# Reshaping a minibinder against the ribonuclease VapC

Covering a protein surface that mixes oily and charged side chains poses a chemical problem: hydrocarbon is favorable to bury, but polar groups that lose their water need new partners. This largely helical site on the ribonuclease VapC from Bifidobacterium is such a surface, with leucine, valine and methionine lying among tyrosine, threonine, arginine and glutamate.

Target sequence: MRRPVILDTNVVSEAMSPSPNPNVVDWLISTPVDRLHLTTITVGELLFGVALLPEGQRKRTYCETIARTMEYYQNRTFAFDAAAVIAYADIRAKRQRMGRPVSTQDAQIAAIARANGCAVATRNIKDFEDADVPLINPWDPPASSRTTSPTGRAGSSRR

Starting binder, 64 residues in three helices: MSKFFEKAYKYAKKAFKDDPDNPLFQHFMKLFEVVKKSPKDNKFARQLFFLFFLPLVDEVRKKK

Predicted starting complex, target first:
């Protein structure tokens, strides 16, 4: 649990869906924030989504939010750089030879994770198999890790 | 809306009860209102909300 973890966009999307899996939500809230990492692929997707918005209060708020988020993650965001490019070619070629091609974005995320010694948090374990990266499936966490106790009201002085 | 969205709102309100003018909390509340009004199937807005919530949680943990 000390390894850096890259968030796959599917995990983030699930947490914010109308009826999210509670295990995913609990995992995201309970995971130490300093372990959570982004990629420039994810940041690019967010910037693209905001760029599509019409001018107005919504766009301005989201722009400010992205700026604050990027500042917070400035030391925990990995780029698709030269080392990742080499890993990307290997991952894509291996999957193509197996007859199980991977999406460009998933291959880029996996490559970044391998180049930086990170795990990937994803539901789509099969999409990241054979990338030689550790995988975490937040949909299936250890059951005991979610214990929260409201025991602060226990009788104190009487017994 | 998602259960996470409601949980995040309650967490932030409780955590900043004694510091309501905190700039991070003020931005969270602005963002919360905008996301609440956004199209329900707009997943980038939901992703952005979650990714901003993590700094908020970290700020709470670091102060106490």
């Amino acid at each position: 649990m000390r390894r850096p973890v890259i968030l796959d966009t599917n995990v983030v999307s699930e947490a914010m869906s109308p009826s999210p899996n509670p295990n995913v939500v609990d995992w995201l809230i309970s995971t130490p924030v300093d372990r959570l990492h982004l990629t420039t692929i994810t940041v690019g997707e967010l910037l693209f989504g905001v760029a599509l918005l019409p001018e107005g209060q919504r766009k301005r708020t989201y722009c400010e939010t992205i700026a604050r988020t990027m500042e917070y993650y400035q030391n925990r965001t990995f780029a698709f750089d030269a080392a990742a490019v080499i890993a990307y070619a290997d991952i894509r070629a291996k999957r193509q030879r197996m007859g199980r091609p991977v999406s460009t974005q998933d291959a880029q995320i996996a490559a970044i994770a391998r180049a930086n010694g990170c795990a990937v948090a994803t539901r789509n374990i099969k999409d990241f198999e054979d990338a030689d990266v550790p995988l975490i499936n937040p949909w299936d966490p250890p059951a005991s890790s979610r214990t929260t106790s409201p025991t602060g009201r226990a009788g104190s002085s009487r017994r | 809306m998602s259960k996470f969205f409601e949980k995040a709102y309650k967490y932030a309100k409780k955590a900043f009860k004694d510091d309501p003018d905190n700039p991070l909390f003020q931005h969270f509340m602005k963002l919360f209102e905008v996301v609440k009004k956004s199209p329900k199937d707009n997943k980038f807005a939901r992703q952005l909300f979650f990714l901003f919530f993590l700094p908020l949680v970290d700020e709470v943990r670091k102060k106490k």

Every complex described here was modeled, and every outcome is a prediction drawn from those models, not a measurement. Each mutant was compared with the parent, meaning the best design up to that point.

## V34I+Q47Y+F50Y

V34I+Q47Y+F50Y was predicted to leave binding about the same, so the starting design stayed the parent. On binder helix 3, Tyr47 gave up glutamine's hydrogen bond to target Ser13 and reached target Thr9, Thr42 and Leu46. Binder Tyr50 shifted from target Met16 toward Leu7 and Leu36, while binder Ile34 kept valine's partners. The new packing may have been offset by lost polar contacts, including binder Lys30's salt bridge to target Glu64.

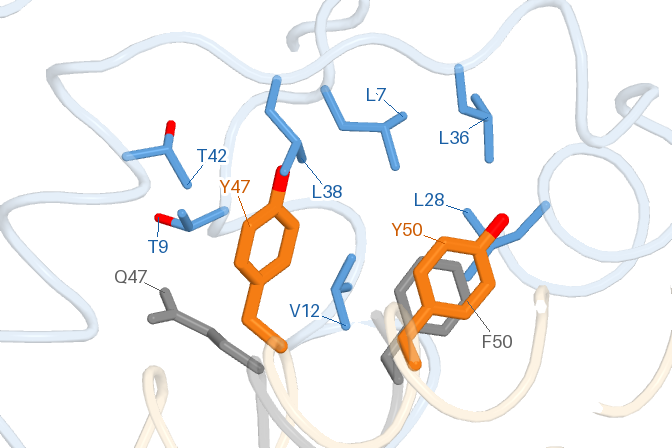
Q47Y and F50Y near target Thr9, Val12 and Leu28, with old side chains in gray, new ones in orange and target residues in blue. Here and below, any dashes link polar atoms that lie close in one sampled model; the text goes by what most predictions agree on, which may be fewer bonds.

## M1V+V34L+K43E

M1V+V34L+K43E was predicted to be tolerated without benefit and was not kept. On binder helix 2, Leu34 lay against target Arg58, Thr61 and Tyr62 just as valine had, so the extra carbon found no new partner. Binder Glu43 formed a hydrogen bond to target Ser13, and the binder's terminal Val1 only grazed target Pro18.

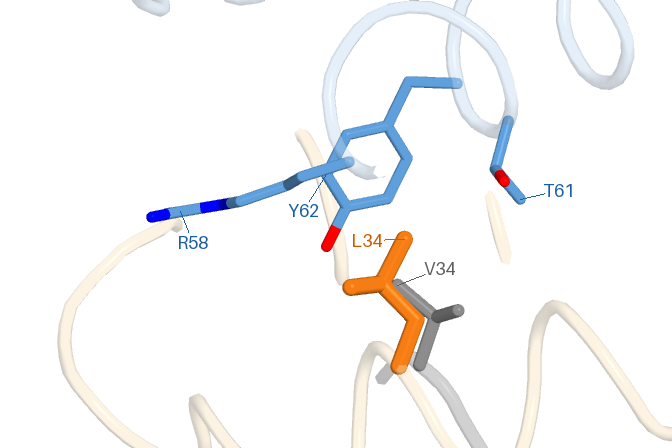
V34L beside target Arg58, Thr61 and Tyr62.

## K30W+F44H+P55E

K30W+F44H+P55E gave a predicted loss and was dropped. Binder Phe44, early in helix 3, had covered target Gly49, Val50, Leu53 and Tyr62, whereas the more polar histidine sat by target Glu45, Leu46 and Gly49. Binder Trp30 could not replace lysine's salt bridge to target Glu64, and binder Glu55 stayed on target Tyr72. Either poorer hydrophobic coverage or the missing charge pair could explain the loss.

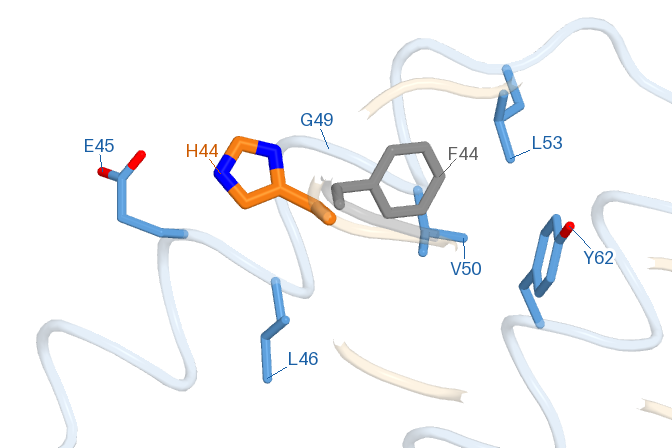
F44H among target Glu45, Leu46, Gly49, Val50, Leu53 and Tyr62.

## S2T+S38H+F50V

S2T+S38H+F50V brought a large predicted gain and became the parent. Binder Val50 kept phenylalanine's contacts with target Val12 and Met16 but released Leu28. Meanwhile, binder Leu54 took up target Leu28 and binder Leu51 met target Val12, suggesting that a smaller side chain let helix 3 settle more snugly.

In the binder's loops, where both serines had made only glancing contact, Thr2 rested on target Met16 and His38 hydrogen-bonded to target Arg58. The edits arrived together, so none can take sole credit.

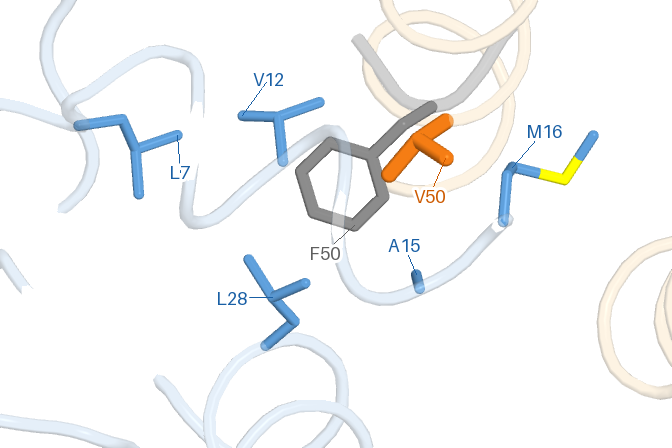
F50V with target Leu7, Val12, Ala15, Met16 and Leu28.

## F4L+V35F+F52M

F4L+V35F+F52M was predicted to destabilize the complex severely and was discarded. On binder helix 1, Leu4 retained target Ala15 and Val25 but lost the ring's contact with Met16, and binder Thr2 left that methionine too. Binder Phe35 still only brushed target Tyr62, and binder Met52 kept target Thr65 and Arg68. Uncovering Met16 is a plausible cause, though the contact changes were modest for so large a loss.

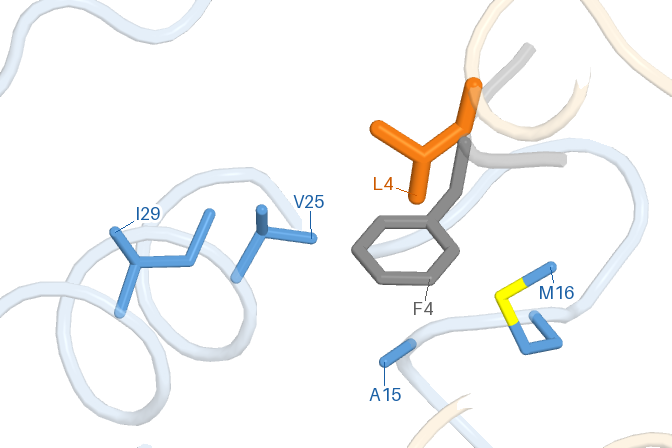
F4L near target Ala15, Met16, Val25 and Ile29.

## V34A+P55A

V34A+P55A made no appreciable difference to predicted binding, and the parent stood. Binder Ala34 was too short to reach target Arg58 and Thr61 but still met Tyr62, while binder Ala55 took proline's place against target Tyr72. Valine's extra reach seemed dispensable, although new packing elsewhere, such as binder Leu51 on target Leu38, may have compensated.

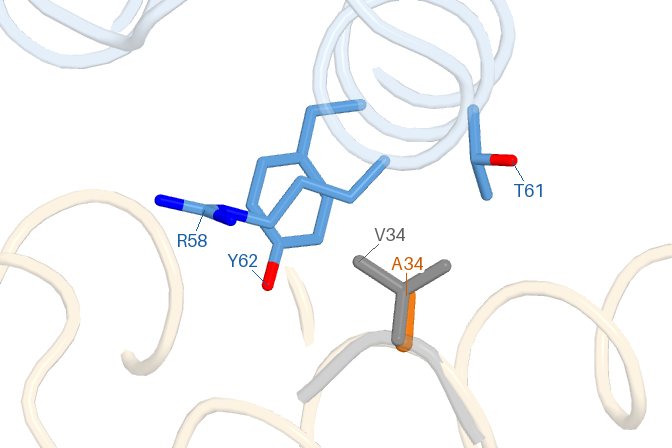
V34A facing target Arg58, Thr61 and Tyr62.

## F5M+H27R+P55A

F5M+H27R+P55A was expected neither to help nor to hurt, and was set aside. On binder helix 2, Arg27 exchanged histidine's hydrogen bond to target Thr65 for a salt bridge to Glu64. However, binder Lys30 lost its own bridge to that glutamate, and the new arginine sat near the positive target Arg68, so the electrostatic effects may have canceled. Binder Met5 and Ala55 stayed on target Met16 and Tyr72, respectively.

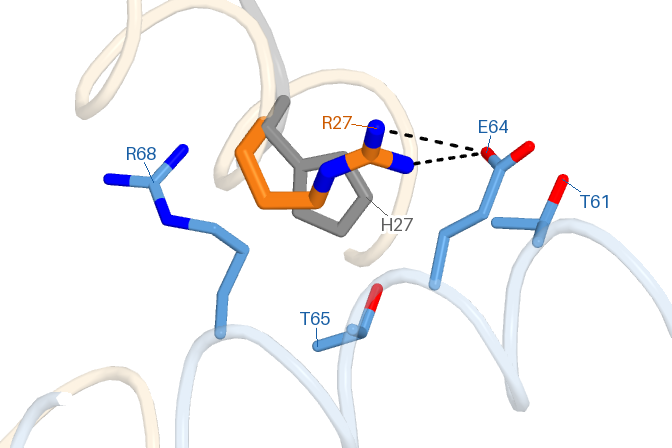
H27R among target Thr61, Glu64, Thr65 and Arg68.

## F49A+L51A

F49A+L51A was predicted to be highly damaging and was rejected. Binder Phe49 had lain against target Met16, and binder Leu51 against target Val12. Ala49 had no lasting partner, and Ala51 merely skimmed target Thr69 and Tyr73. Cutting both helix 3 side chains back to methyl groups probably left hydrophobic surface poorly covered, though their shares cannot be separated.

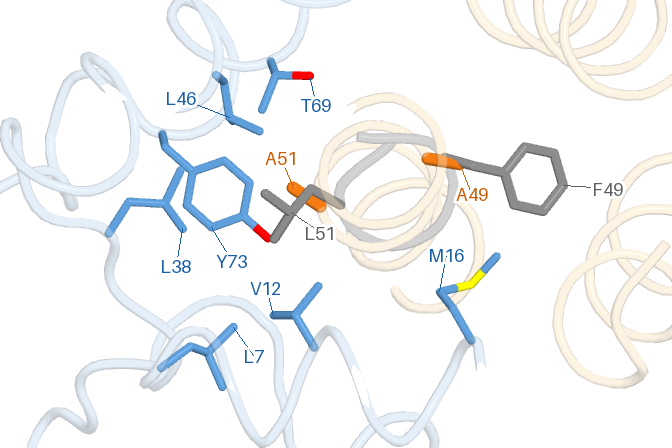
L51A and F49A with target Val12, Met16, Thr69 and Tyr73.

## M29L+Q47I

Predicted binding was essentially unchanged by M29L+Q47I, which was not carried forward. Binder Ile47 surrendered the hydrogen bond to target Ser13 but nestled against target Thr9, Val12, Ser13 and Leu46, while binder Lys43 gained a hydrogen bond to target Asn10. This looked like an even trade. Binder position 29, on helix 2, made no sustained contact with either side chain.

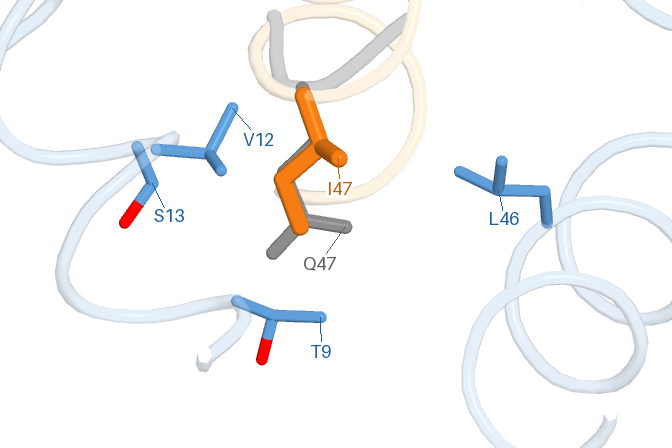
Q47I against target Thr9, Val12, Ser13 and Leu46.

## L31F+L48V+V50I

L31F+L48V+V50I was predicted to impair binding, so the parent remained. Binder Leu48 had spanned target Leu46, Tyr62, Thr65 and Ile66, and the shorter valine lost Tyr62. Binder Phe31 added target Thr61, and binder Ile50 added target Ala15. Extra contact need not mean better fit: the larger residues may have crowded the interface while Val48 underfilled it.

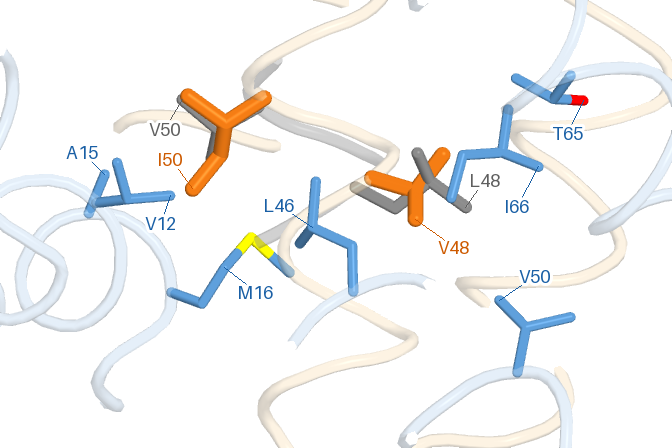
L48V and V50I near target Val12, Ala15, Met16, Leu46, Thr65 and Ile66.

## F5M+H27Q+Q47I

F5M+H27Q+Q47I was predicted to improve binding and became the parent. Binder Gln27 preserved the hydrogen bond to target Thr65 while shedding histidine's packing, including that against the charged Glu64 and Arg68. Binder Ile47 again reached target Leu46, and binder Met5 replaced phenylalanine on target Met16.

F5M and Q47I had each appeared in a neutral mutant. That hints at a role for the uncharged, flexible glutamine, but the combination could equally be responsible.

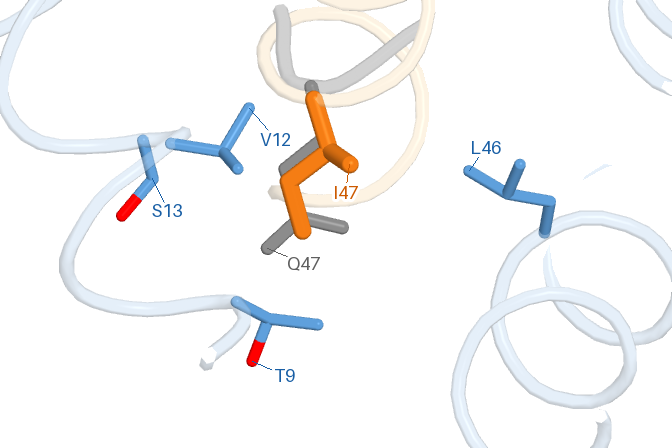
Q47I surrounded by target Thr9, Val12, Ser13 and Leu46.

## K14E+H38L+D58N

A large predicted loss followed K14E+H38L+D58N, and it was dropped. Binder Leu38 still touched target Arg58 but could not hydrogen-bond to it as histidine had. Late in binder helix 3, Asn58 kept target Val33 but lost aspartate's packing and hydrogen bond with target Tyr72, perhaps because an amide is a weaker acceptor than a carboxylate. Binder position 14 stayed off the interface, though its charge reversal could have acted indirectly.

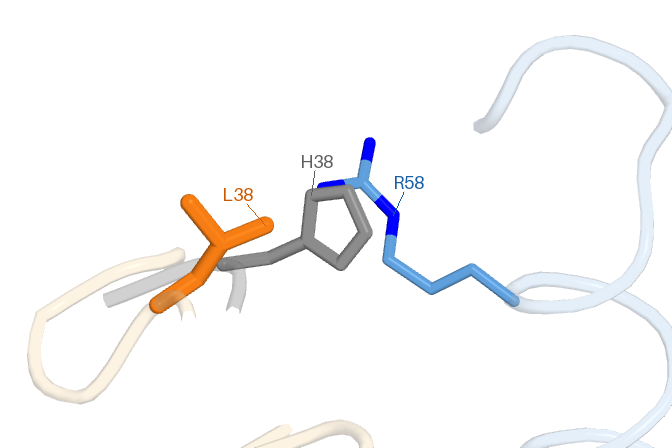
H38L next to target Arg58.

## K30F+F49R

K30F+F49R was expected to hurt badly and was not kept. Binder Phe30 forfeited the salt bridge to target Glu64 for a faint touch on Thr61. Binder Arg49 remained on target Met16 and added a hydrogen bond to Tyr62, but placing a charge against methionine probably carried a desolvation cost. Binder Gln27 also lost its hydrogen bond to target Thr65.

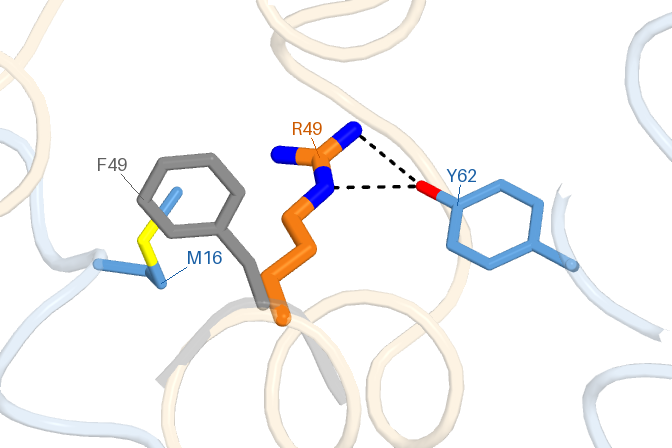
F49R with target Met16 and Tyr62.

## T2Y+V34D+D58V

T2Y+V34D+D58V was predicted to impair binding sharply, leaving the parent in place. Binder Asp34 formed a salt bridge to target Arg58 and a hydrogen bond to Tyr62, but binder Asp41 lost its hold on that tyrosine. A carboxylate may be costly where nonpolar residues had been tolerated. Binder Val58 also lost target Tyr72, as asparagine had, while binder Tyr2 kept target Met16 and added Ser17.

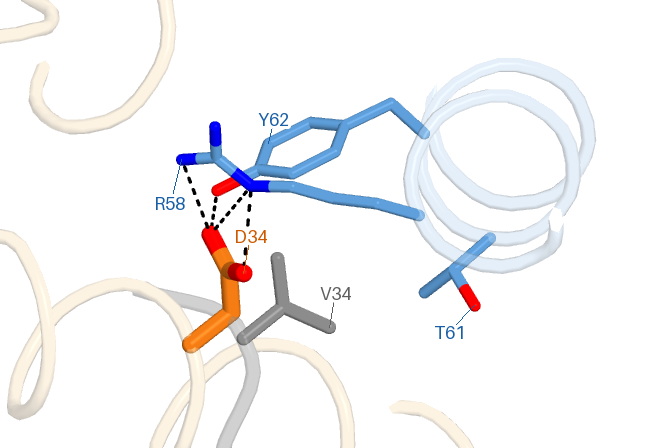
V34D against target Arg58, Thr61 and Tyr62.

## D41P+L51F+F52M

D41P+L51F+F52M was predicted to destabilize the complex and was discarded. In the binder loop before helix 3, proline erased Asp41's salt bridge to target Arg58 and hydrogen bond to Tyr62. Binder Phe51 reached further, to target Leu7 and Leu46, but lost the backbone hydrogen bond to target Tyr73. Binder Met52 added target Arg68. The broader packing apparently did not repay the polar losses, or binder Phe44's withdrawal from target Val50 and Tyr62.

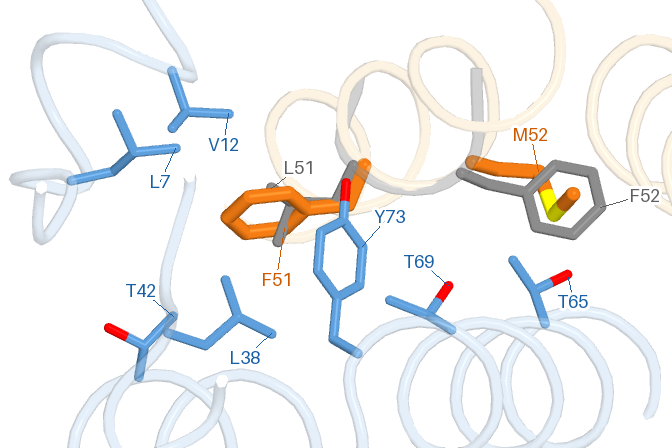
L51F and F52M near target Leu7, Val12, Leu38, Thr65 and Tyr73.

## N42G+P55A

N42G+P55A was predicted to be advantageous and became the parent. Binder Asn42 had only brushed target Gly49, and glycine made no lasting contact. Binder Ala55 kept target Tyr72 but left Tyr73, against which binder Leu51 now packed.

These contacts explain little. Glycine may have eased the turn into helix 3, and alanine generally suits a helix better than proline. Still, the earlier mutants containing P55A were neutral, so that edit cannot be credited alone.

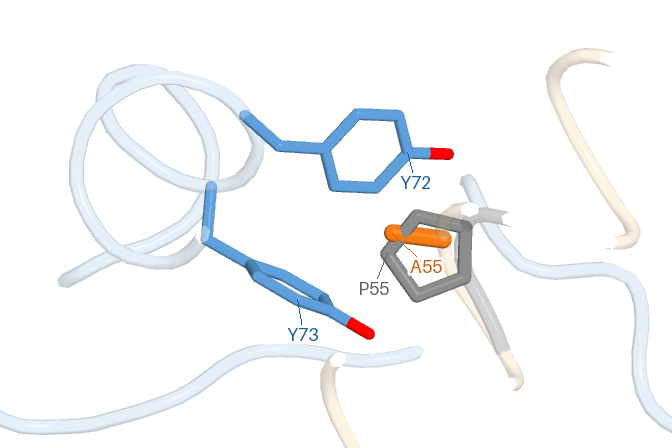
P55A beside target Tyr72 and Tyr73.

## T2S+K43R+L56V

With T2S+K43R+L56V, predicted binding held level and the parent was retained. Binder Arg43 replaced lysine's packing with wider hydrogen bonding, to target Thr9, Asn10 and Ser13, and a salt bridge to Glu45. Such bonds compete with water, which may have limited their value. Binder Ser2 loosened its contact with target Met16, and binder position 56 remained clear of the target.

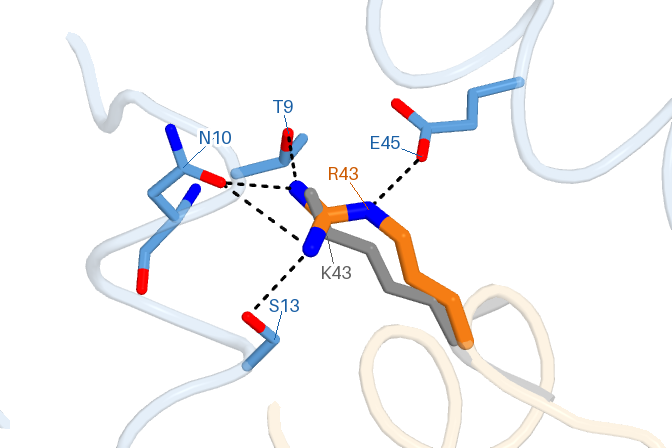
K43R among target Thr9, Asn10, Ser13 and Glu45.

## R46G+R61K

R46G+R61K was predicted to be tolerated, with no gain, and was not adopted. Binder Gly46 gave up most of arginine's contact with target Met16, and binder Lys61 lost a marginal contact with target Ile29. Neither helix 3 arginine appeared essential, suggesting that not every neighbor of Met16 mattered equally.

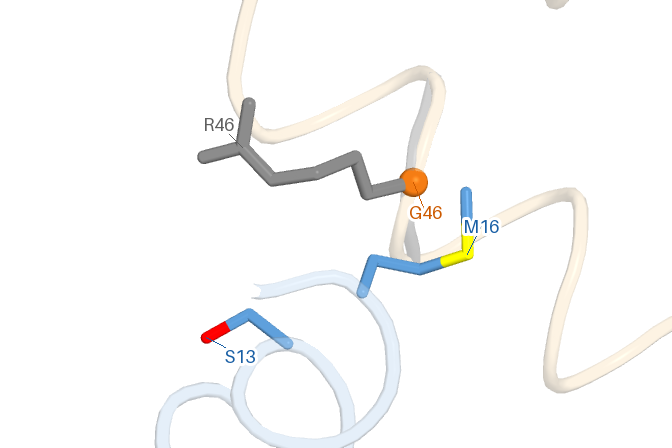
R46G near target Ser13 and Met16.

## The resulting design

The best design was the N42G+P55A mutant, which carried S2T+F5M+H27Q+S38H+N42G+Q47I+F50V+P55A in all. It was predicted to bind far better than the start, with a confidently modeled interface.

Final sequence: MTKFMEKAYKYAKKAFKDDPDNPLFQQFMKLFEVVKKHPKDGKFARILFVLFFLALVDEVRKKK

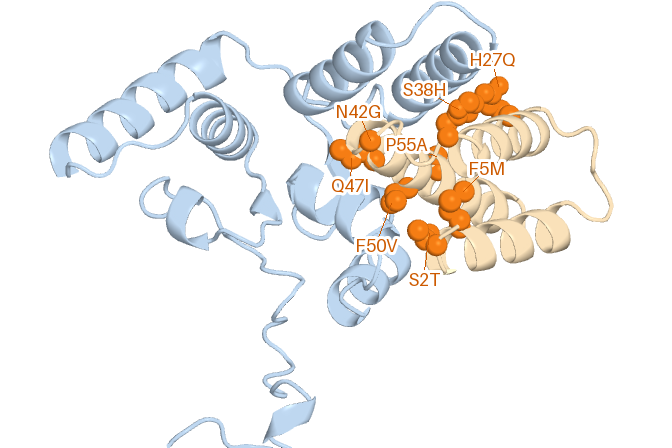
The final complex, with the target in pale blue, the binder in pale orange and side chains that differ from the start as orange spheres.

## What this target wants from a binder

The predictions favor a hydrophobic helix 3 with well-matched side chain sizes, although the grouped edits make each preference an inference. Binder Phe44 and Leu48 covered target Leu46 and Tyr62. Binder Ile47, a compact Val50 and Leu51 gathered around target Val12, while binder Phe49 joined Phe4 of helix 1 on target Met16.

Around that core, the models favor specific polar partners: binder Lys30 for target Glu64, an uncharged hydrogen-bonding residue at binder position 27 for target Thr65, binder His38 and Asp41 beside target Arg58, and binder Asp58 for target Tyr72. They also favor binder Gly42 together with Ala55. Binder position 34 accepted aliphatic residues of several sizes, and position 43 accepted either charge.

The predictions argue against shrinking binder Phe4, Leu48, Phe49 or Leu51, placing polar or charged groups at binder positions 34, 44 or 49, and giving up the polar contacts of binder Lys30, Asp41 or Asp58 in exchange for hydrophobic side chains.